# A minibinder for a Bacilli N-acetyltransferase domain-containing protein

A tryptophan, set in a helix near an isoleucine and a tyrosine, marked the binding site on this N-acetyltransferase domain-containing protein from Bacilli. The site also stretched over strands and loops. All structures and outcomes below were predicted by a model, and none was measured.

Target sequence: MYYRLAEKEDYPVLVELWEKSVRASHTFLNEQDLLAIKQELPTYFPQVTLKIWYDYDQLVGFSGTTEHHLEMLFLAPQHRQKGLGSQILQQLIEKDHIRSVDVNTQNEAGLHFYLKQGFLVTGESPLDGQGRPYPLTHLTLKK

Starting binder: MSIDEEYERMMREFKEFERLFSEFYKEMKEKGYDDLTIRQLFHLLLLKNGNKKYQIYFMRMVMAN

The two are predicted to dock like this:
């Protein structure tokens, strides 16, 4: 599997992928909050190193990083539970030196994914970055 | 700066950011603004001030796999 850096022309397809992914994995998120985040998402894309990931010729997901923090990792729902997320994360660890990530505490599958990859819980925030009642679990990769 | 020192600095900055937004949110709720308006106003303030780190911290709400 390989990646390329996203360009502005890619943003609409990434927003669509994000929405499908989040509707499948973040069922605790109410509709108004989801739509508000969706509208803002393109303003965040230029602020991260944004990679689009492919398995053969199929777009499977995207990642966003700042320094050593993983800000975003989203897979299309049909590509989940197949080890592709683990392959992407290992490349991010090896090549981008990712050492930390935040996950919504209510996203149990996401939390278990990072714990299985060797991340450890280092803290929690009771609210998300915009002060919504969606707590965050903070994780770091020890070593 | 080491990666561990960088992480600790980032977490201190994120906690200060959380405090700043919480104070802004409380003040605006007391003035009768709704949540959408409050977030839009704060986002505009972050853009006006050019604080790139706080703009990233403001979006820390979306991780899935």
């Amino acid at each position: 599997m390989y990646y390329r850096l996203a360009e502005k022309e890619d943003y609409p397809v990434l927003v669509e992928l994000w929405e499908k992914s989040v509707r499948a994995s973040h069922t605790f998120l109410n509709e108004q909050d989801l739509l508000a985040i969706k509208q803002e998402l393109p303003t965040y894309f230029p602020q991260v190193t944004l990679k689009i990931w492919y398995d053969y010729d199929q777009l499977v997901g995207f990642s966003g990083t700042t320094e050593h923090h993983l800000e975003m990792l989203f897979l299309a729902p049909q590509h989940r539970q197949k080890g592709l997320g683990s392959q992407i994360l290992q490349q991010l660890i090896e090549k981008d030196h990712i050492r930390s990530v935040d996950v919504n505490t209510q996203n149990e599958a996401g939390l278990h994914f990072y714990l299985k990859q060797g991340f450890l819980v280092t803290g929690e925030s009771p609210l998300d970055g915009q002060g919504r009642p969606y707590p965050l679990t903070h994780l770091t990769l020890k070593k | 700066m080491s990666i561990d020192e960088e992480y600790e600095r980032m977490m201190r900055e994120f906690k200060e950011f959380e405090r700043l937004f919480s104070e802004f949110y409380k003040e605006m709720k007391e003035k009768g603004y709704d949540d959408l308006t409050i977030r839009q106003l704060f986002h505009l303030l972050l853009l006006k001030n050019g604080n790139k780190k706080y703009q990233i911290y403001f979006m820390r709400m979306v991780m899935a796999n």

The 65-residue binder met the target mainly through its first and third helices. Each variant was made from the best design so far, called the parent, and compared with it. Residues below belong to the binder unless labelled as the target's.

## Methionine 59 to valine and valine 62 to leucine

Val59 and Leu62 left the design a much weaker predicted binder. In helix 3, Met59 had rested on target Tyr44 and Met72, and Val62 on target Trp18, Val22 and Ile37. The variant could not be placed reliably; shortening one side chain while enlarging the other may have spoiled this hydrophobic fit.

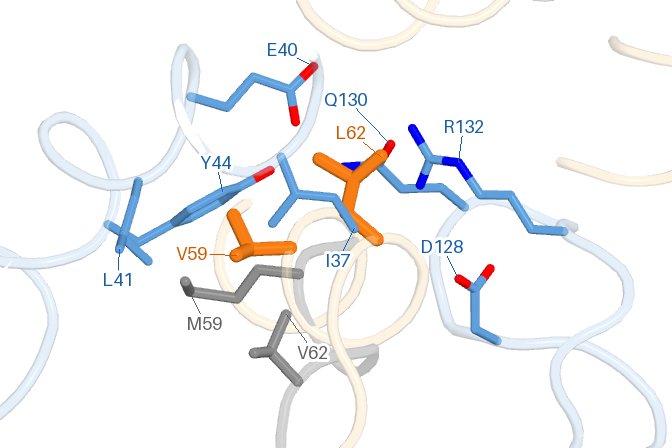
Methionine 59 to valine and valine 62 to leucine, overlaid on the parent's pose near target Ile37 and Tyr44, with old side chains gray, new ones orange and target residues blue. These views use one predicted model apiece and draw its polar contacts as dashes; the text goes by what most predictions agree on, which may be fewer bonds.

## Lysine 15 to tyrosine and methionine 59 to phenylalanine

With these mutations, predicted affinity was preserved, and the parent stayed. In helix 1, Lys15 had lacked a steady partner, and Tyr15 only grazed the target around Ser125. Phe59 kept target Tyr44 and exchanged target Met72 for Glu40, while Gln55 lost target Gln47. Position 59 apparently had room for another large hydrophobic residue.

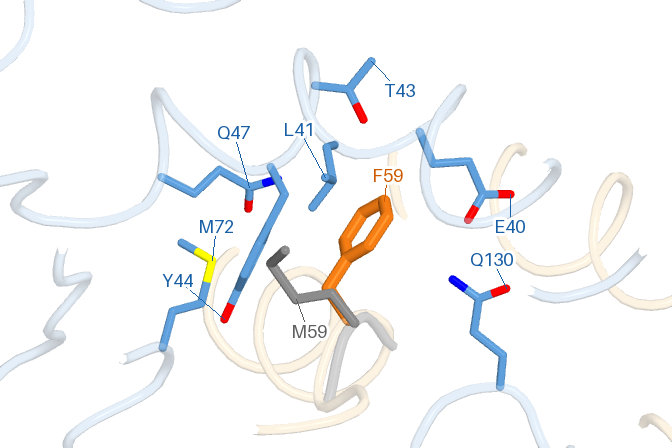
Methionine 59 to phenylalanine, with target Glu40, Tyr44 and Met72.

## Phenylalanine 14 to histidine and arginine 60 to tyrosine

Compared with the parent's, this variant's modelled affinity was far lower. Phe14 had lain against target His138. Arg60, in helix 3, had formed salt bridges with target Glu71 and Asp102, which a neutral tyrosine could not replace. No trustworthy pose emerged, and either mutation could have been responsible.

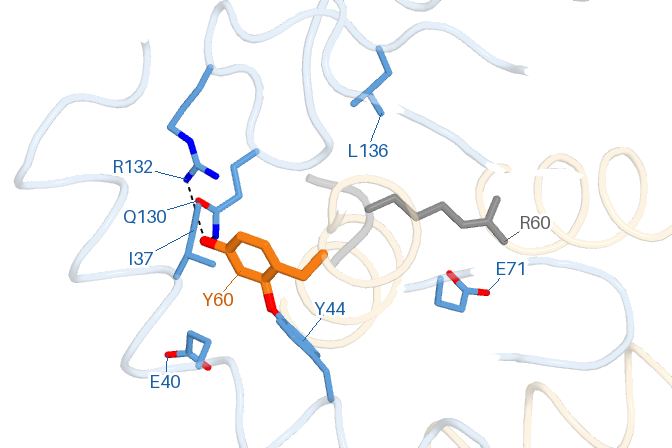
Arginine 60 to tyrosine, with target Tyr44, Glu71 and Gln130.

## Serine 22 to alanine and leucine 41 to lysine

With Ala22 and Lys41 in place, predicted binding was stronger, and the variant became the parent. Neither position held a steady target contact before or after, so contacts did not explain the gain. Alanine may have stabilized helix 1, and lysine may have suited helix 2.

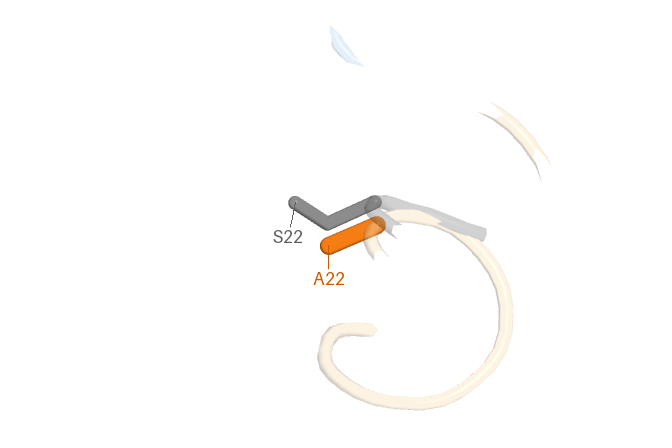
Serine 22 to alanine, with no target residue close enough to draw.

## Phenylalanine 21 to leucine and phenylalanine 58 to glutamine

This pair made for a far weaker binder in the model. Both rings had leaned on target Gln130, in a loop. Leu21 reached only the neighbouring target Gly131, and Gln58 kept a backbone hydrogen bond to target Gln130 but lost the packing. Stripping two aromatic faces from one loop was a plausible cause.

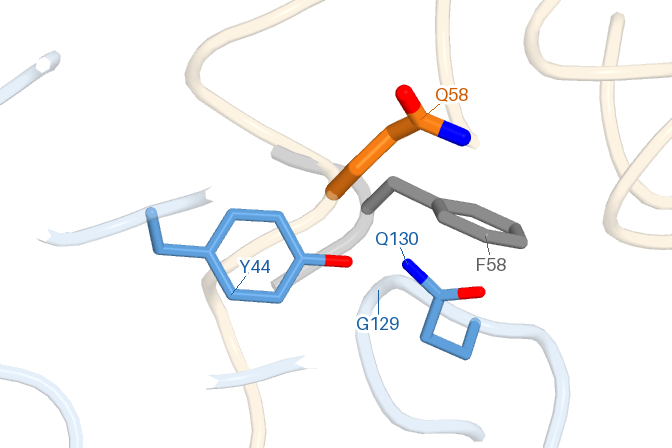
Phenylalanine 58 to glutamine, with target Tyr44, Gly129 and Gln130.

## Arginine 39 to methionine and alanine 64 to glycine

Once Met39 and Gly64 were introduced, computed affinity climbed, and both were carried forward. Arg39, in helix 2, had hydrogen-bonded to the backbone of target Gln130 but sat near the like-charged target Arg132; Met39 made no steady contact. In the binder's tail, Ala64 had only brushed the target, whereas the Gly64 backbone hydrogen-bonded to target His26 and Asn104. The pose shifted, and Glu18 gained a salt bridge to target Arg132. Both reduced repulsion and a more flexible tail may have helped.

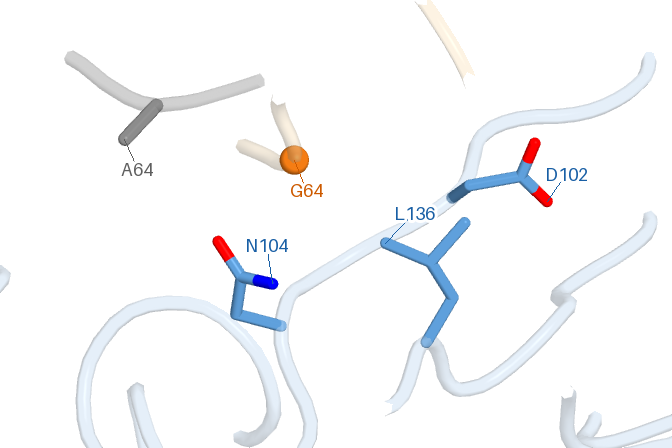
Alanine 64 to glycine, with the old binder overlaid on the new pose beside target Asp102 and Asn104.

## Aspartate 4 to lysine and glutamate 6 to methionine

This variant's predicted affinity was lower than the parent's. Early in helix 1, Asp4 had grazed target Lys143, and Lys4 found no steady partner. Met6 replaced the hydrogen bond from Glu6 to target His68 with simple packing, suggesting that a polar partner suited that histidine better.

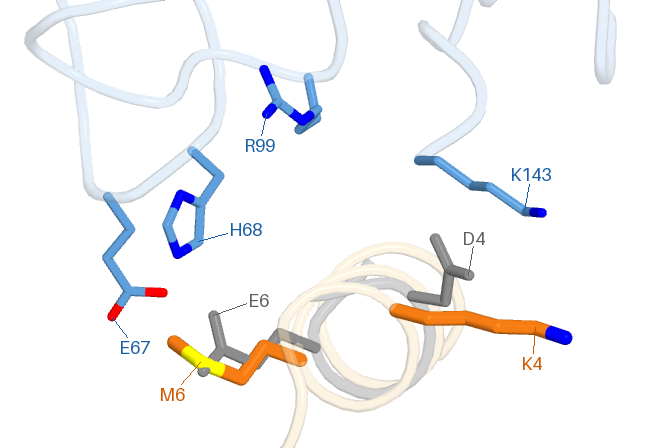
Aspartate 4 to lysine and glutamate 6 to methionine, with target His68 and Lys143.

## Isoleucine 3 to serine, glutamate 6 to aspartate and glutamate 18 to isoleucine

With all three in place, modelled binding was weaker than the parent's. Ser3 lost the packing of Ile3 on target His68 and Arg99. Asp6 kept its charge but seemed too short to reach target His68. Ile18 could form neither the hydrogen bond to target Ser125 nor the salt bridge to target Arg132. The separate costs were unknown.

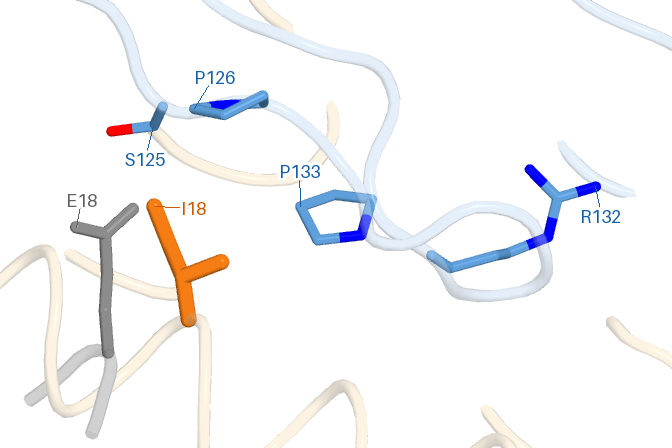
Glutamate 18 to isoleucine, with target Ser125 and Arg132.

## Isoleucine 3 to threonine and phenylalanine 14 to isoleucine

Thr3 and Ile14 left the binder much weaker by prediction. Thr3 lost target His68 and only skimmed target Arg99, while Ile14 gave up the ring's contact with target His138. Glu6 and Tyr7 also lost contacts, so helix 1 appeared to have loosened along its length.

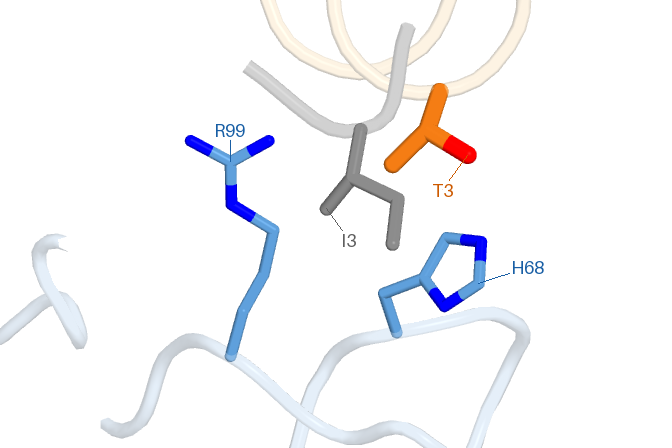
Isoleucine 3 to threonine, with target His68 and Arg99.

## Phenylalanine 21 to tyrosine and histidine 43 to phenylalanine

Where Tyr21 and Phe43 were introduced, expected affinity rose, giving a new parent. The ring at 21 moved from target Arg132 to Gly131, and Phe43, in helix 2, lay against target Glu40 as the histidine had. Ala22, Leu36 and Lys52 gained packing contacts, although Glu18 lost its hydrogen bond to target Ser125. These trades did not clearly explain the gain.

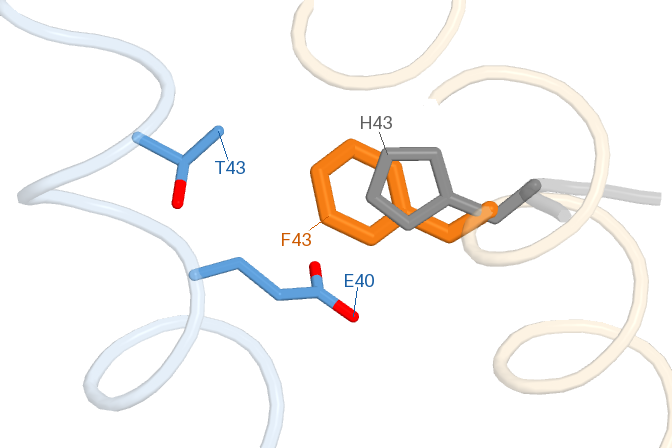
Histidine 43 to phenylalanine, with target Glu40 and Thr43.

## Leucine 36 to tryptophan and isoleucine 56 to phenylalanine

Relative to the parent, this variant had lower predicted affinity. Trp36, in helix 2, simply kept the contact with target Gln32. Phe56 spread beyond target Tyr44 and Gln47 to Val48, Thr66 and Glu71, but Lys52 and Gln55 both lost target Gln47. The bulkier ring may have displaced its helix 3 neighbours.

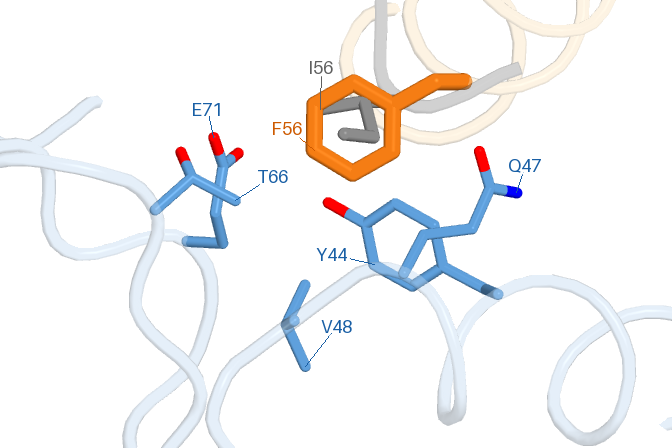
Isoleucine 56 to phenylalanine, with target Tyr44, Gln47, Val48, Thr66 and Glu71.

## Tyrosine 21 to phenylalanine and phenylalanine 43 to lysine

With Phe21 and Lys43 in place, computed binding was weaker. Lys43 replaced ring packing with a salt bridge to target Glu40 and a hydrogen bond to target Thr43. However, position 21 lost target Gly131, and Glu18 lost its salt bridge to target Arg132. The new polar contacts apparently did not compensate.

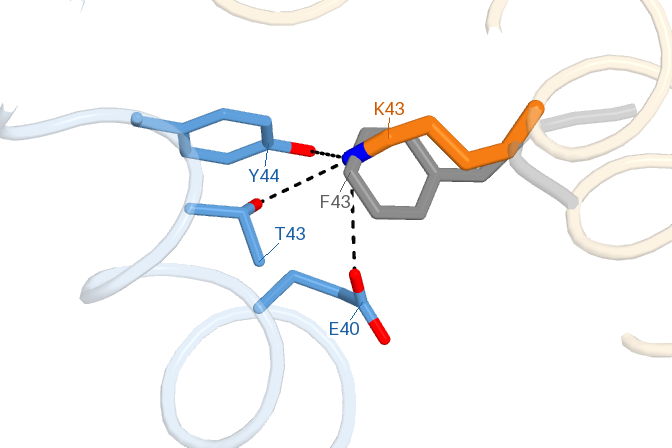
Phenylalanine 43 to lysine, with target Glu40, Thr43 and Tyr44.

## Phenylalanine 14 to glutamine and glutamate 18 to glutamine

The two glutamines produced a far weaker predicted binder. Phe14 touched the target only lightly in this parent, as did Gln14, but nearby Met11 lost target His138. Gln18 kept the size of glutamate without the charge needed to pair with target Arg132. That lost pairing probably contributed, and the ring may also have supported the binder's own fold.

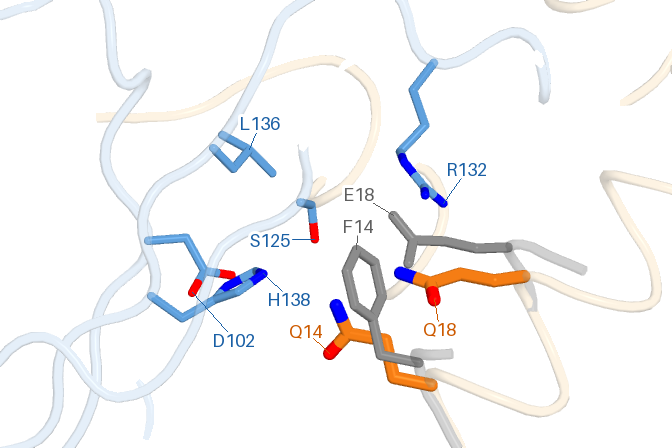
Phenylalanine 14 and glutamate 18 to glutamine, with target Ser125, Arg132 and His138.

## Tyrosine 21 to phenylalanine and glycine 50 to lysine

When these mutations were made, modelled affinity slipped. Position 50, in the loop before helix 3, had no steady target contact with either residue. The ring at 21 moved from target Gly131 to Arg132, and Ala22 lost target Gln130. This second setback on reverting Tyr21 hinted that its hydroxyl helped, though losing a loop glycine could also have hurt.

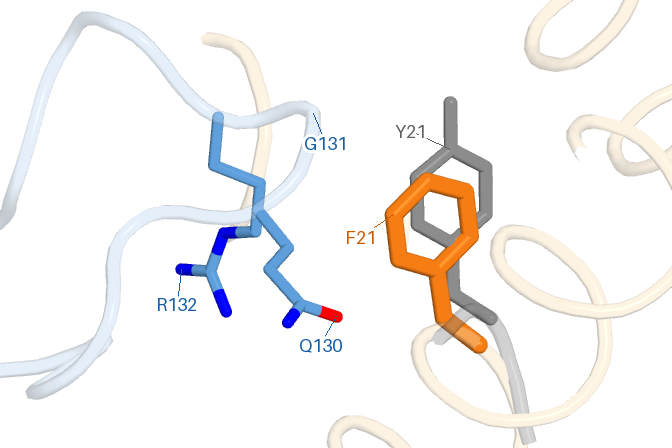
Tyrosine 21 to phenylalanine, with target Gln130, Gly131 and Arg132.

## Glutamate 6 to glycine and glycine 64 to aspartate

This variant's expected affinity was far below the parent's. Gly6 lost the hydrogen bond to target His68 and probably destabilized helix 1. Asp64 still hydrogen-bonded to target His26 but only packed against target Asn104. Met63 lost target Trp18 and Ile37, and Asn65 lost its backbone pairing with target Asp102, suggesting that the added side chain unseated the tail.

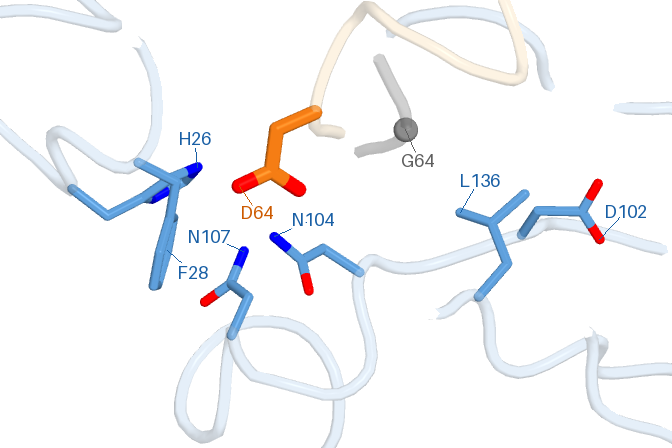
Glycine 64 to aspartate, with target His26, Asp102 and Asn104.

## Glutamate 6 to aspartate, glutamine 55 to aspartate and arginine 60 to tyrosine

With this trio in place, predicted binding was much weaker, and no dependable pose was found. The replaced residues had supplied hydrogen bonds to target His68 and Gln47 and salt bridges to target Glu71 and Asp102. Both variants carrying Tyr60 lacked a reliable pose, which pointed toward the arginine's importance without isolating it.

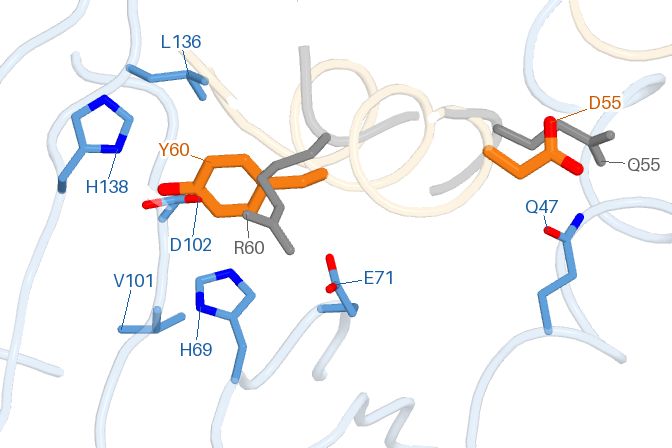
Glutamine 55 to aspartate and arginine 60 to tyrosine, overlaid on the parent's pose near target Gln47, Glu71 and Asp102.

## Lysine 15 to arginine, lysine 52 to arginine and glutamine 55 to phenylalanine

These mutations left the design a stronger predicted binder, and it became the parent. Unlike Lys15, Arg15 hydrogen-bonded to target Ser125 and the backbone of target Glu124. Arg52 kept its packing on target Gln47 and added a hydrogen bond to that residue's backbone. Phe55 traded a hydrogen bond to target Gln47 for broader packing across target Thr43, Tyr44 and Gln47. Arginine's reach and multiple donors plausibly suited these backbone sites.

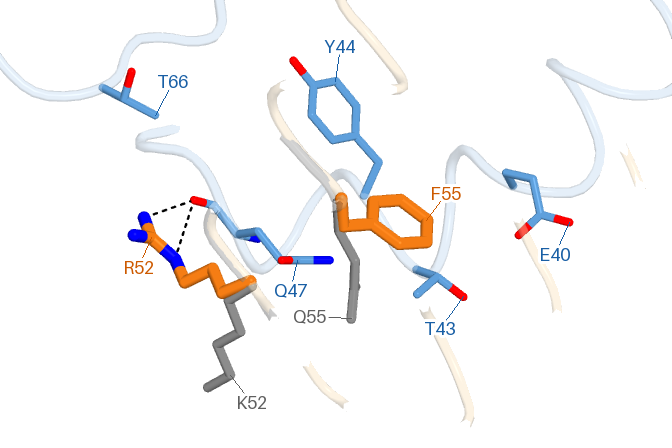
Lysine 52 to arginine and glutamine 55 to phenylalanine, with target Thr43, Tyr44 and Gln47.

## Isoleucine 3 to leucine and phenylalanine 55 to serine

With Leu3 and Ser55, computed affinity held steady, and the parent was retained. Leu3 kept target His68 but not Arg99. Ser55 only brushed target Tyr44 and Gln47, while Ile56 and Met59 picked up contacts. The ring at 55 therefore seemed dispensable, at least alongside Leu3.

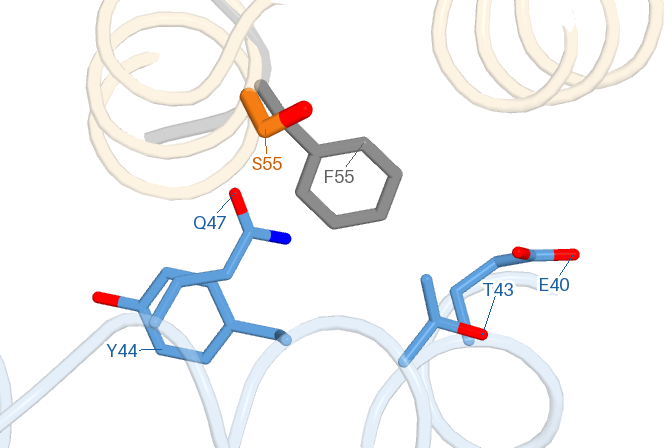
Phenylalanine 55 to serine, with target Thr43, Tyr44 and Gln47.

## The final design and the target's preferences

The best design carried Arg15, Tyr21, Ala22, Met39, Lys41, Phe43, Arg52, Phe55 and Gly64. It was predicted to bind far better than the start, with a confidently modelled interface.

Final binder: MSIDEEYERMMREFREFERLYAEFYKEMKEKGYDDLTIMQKFFLLLLKNGNRKYFIYFMRMVMGN

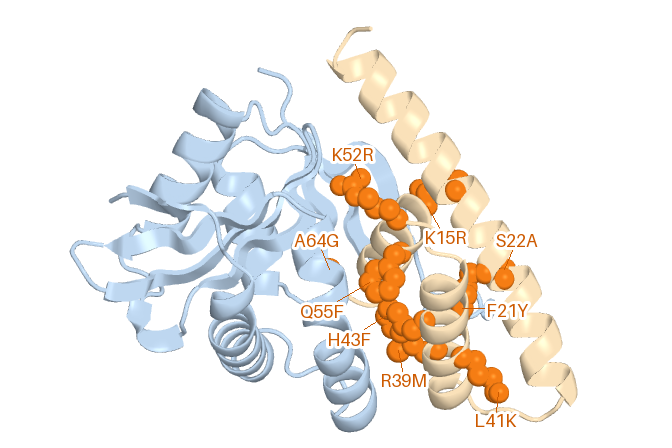
The final complex, with the target pale blue, the binder pale orange and side chains that differed from the start as orange spheres.

Since mutations always came in groups, preferences at single positions remained inferences. Along helix 1, the predictions favored isoleucine or leucine at 3 and glutamate at 6 beside target His68, phenylalanine at 14 near target His138, and arginine at 15 by target Ser125. They also favored glutamate at 18 opposite target Arg132, and tyrosine at 21 on the adjoining loop.

In helix 3 and the tail, they favored arginine at 52 by target Gln47, methionine or phenylalanine at 59 on target Tyr44, and arginine at 60 facing target Glu71. Val62 and Met63 covered the hydrophobic patch around target Trp18 and Ile37, with glycine at 64 letting the backbone reach target His26 and Asn104. Position 55 appeared tolerant.

The predictions argued against removing the charges at 18 and 60, replacing the rings at 14, 21 and 58, enlarging 56 or 64, and placing a positive charge at 39 beside target Arg132. New contacts did not reliably help when established ones were lost along the way.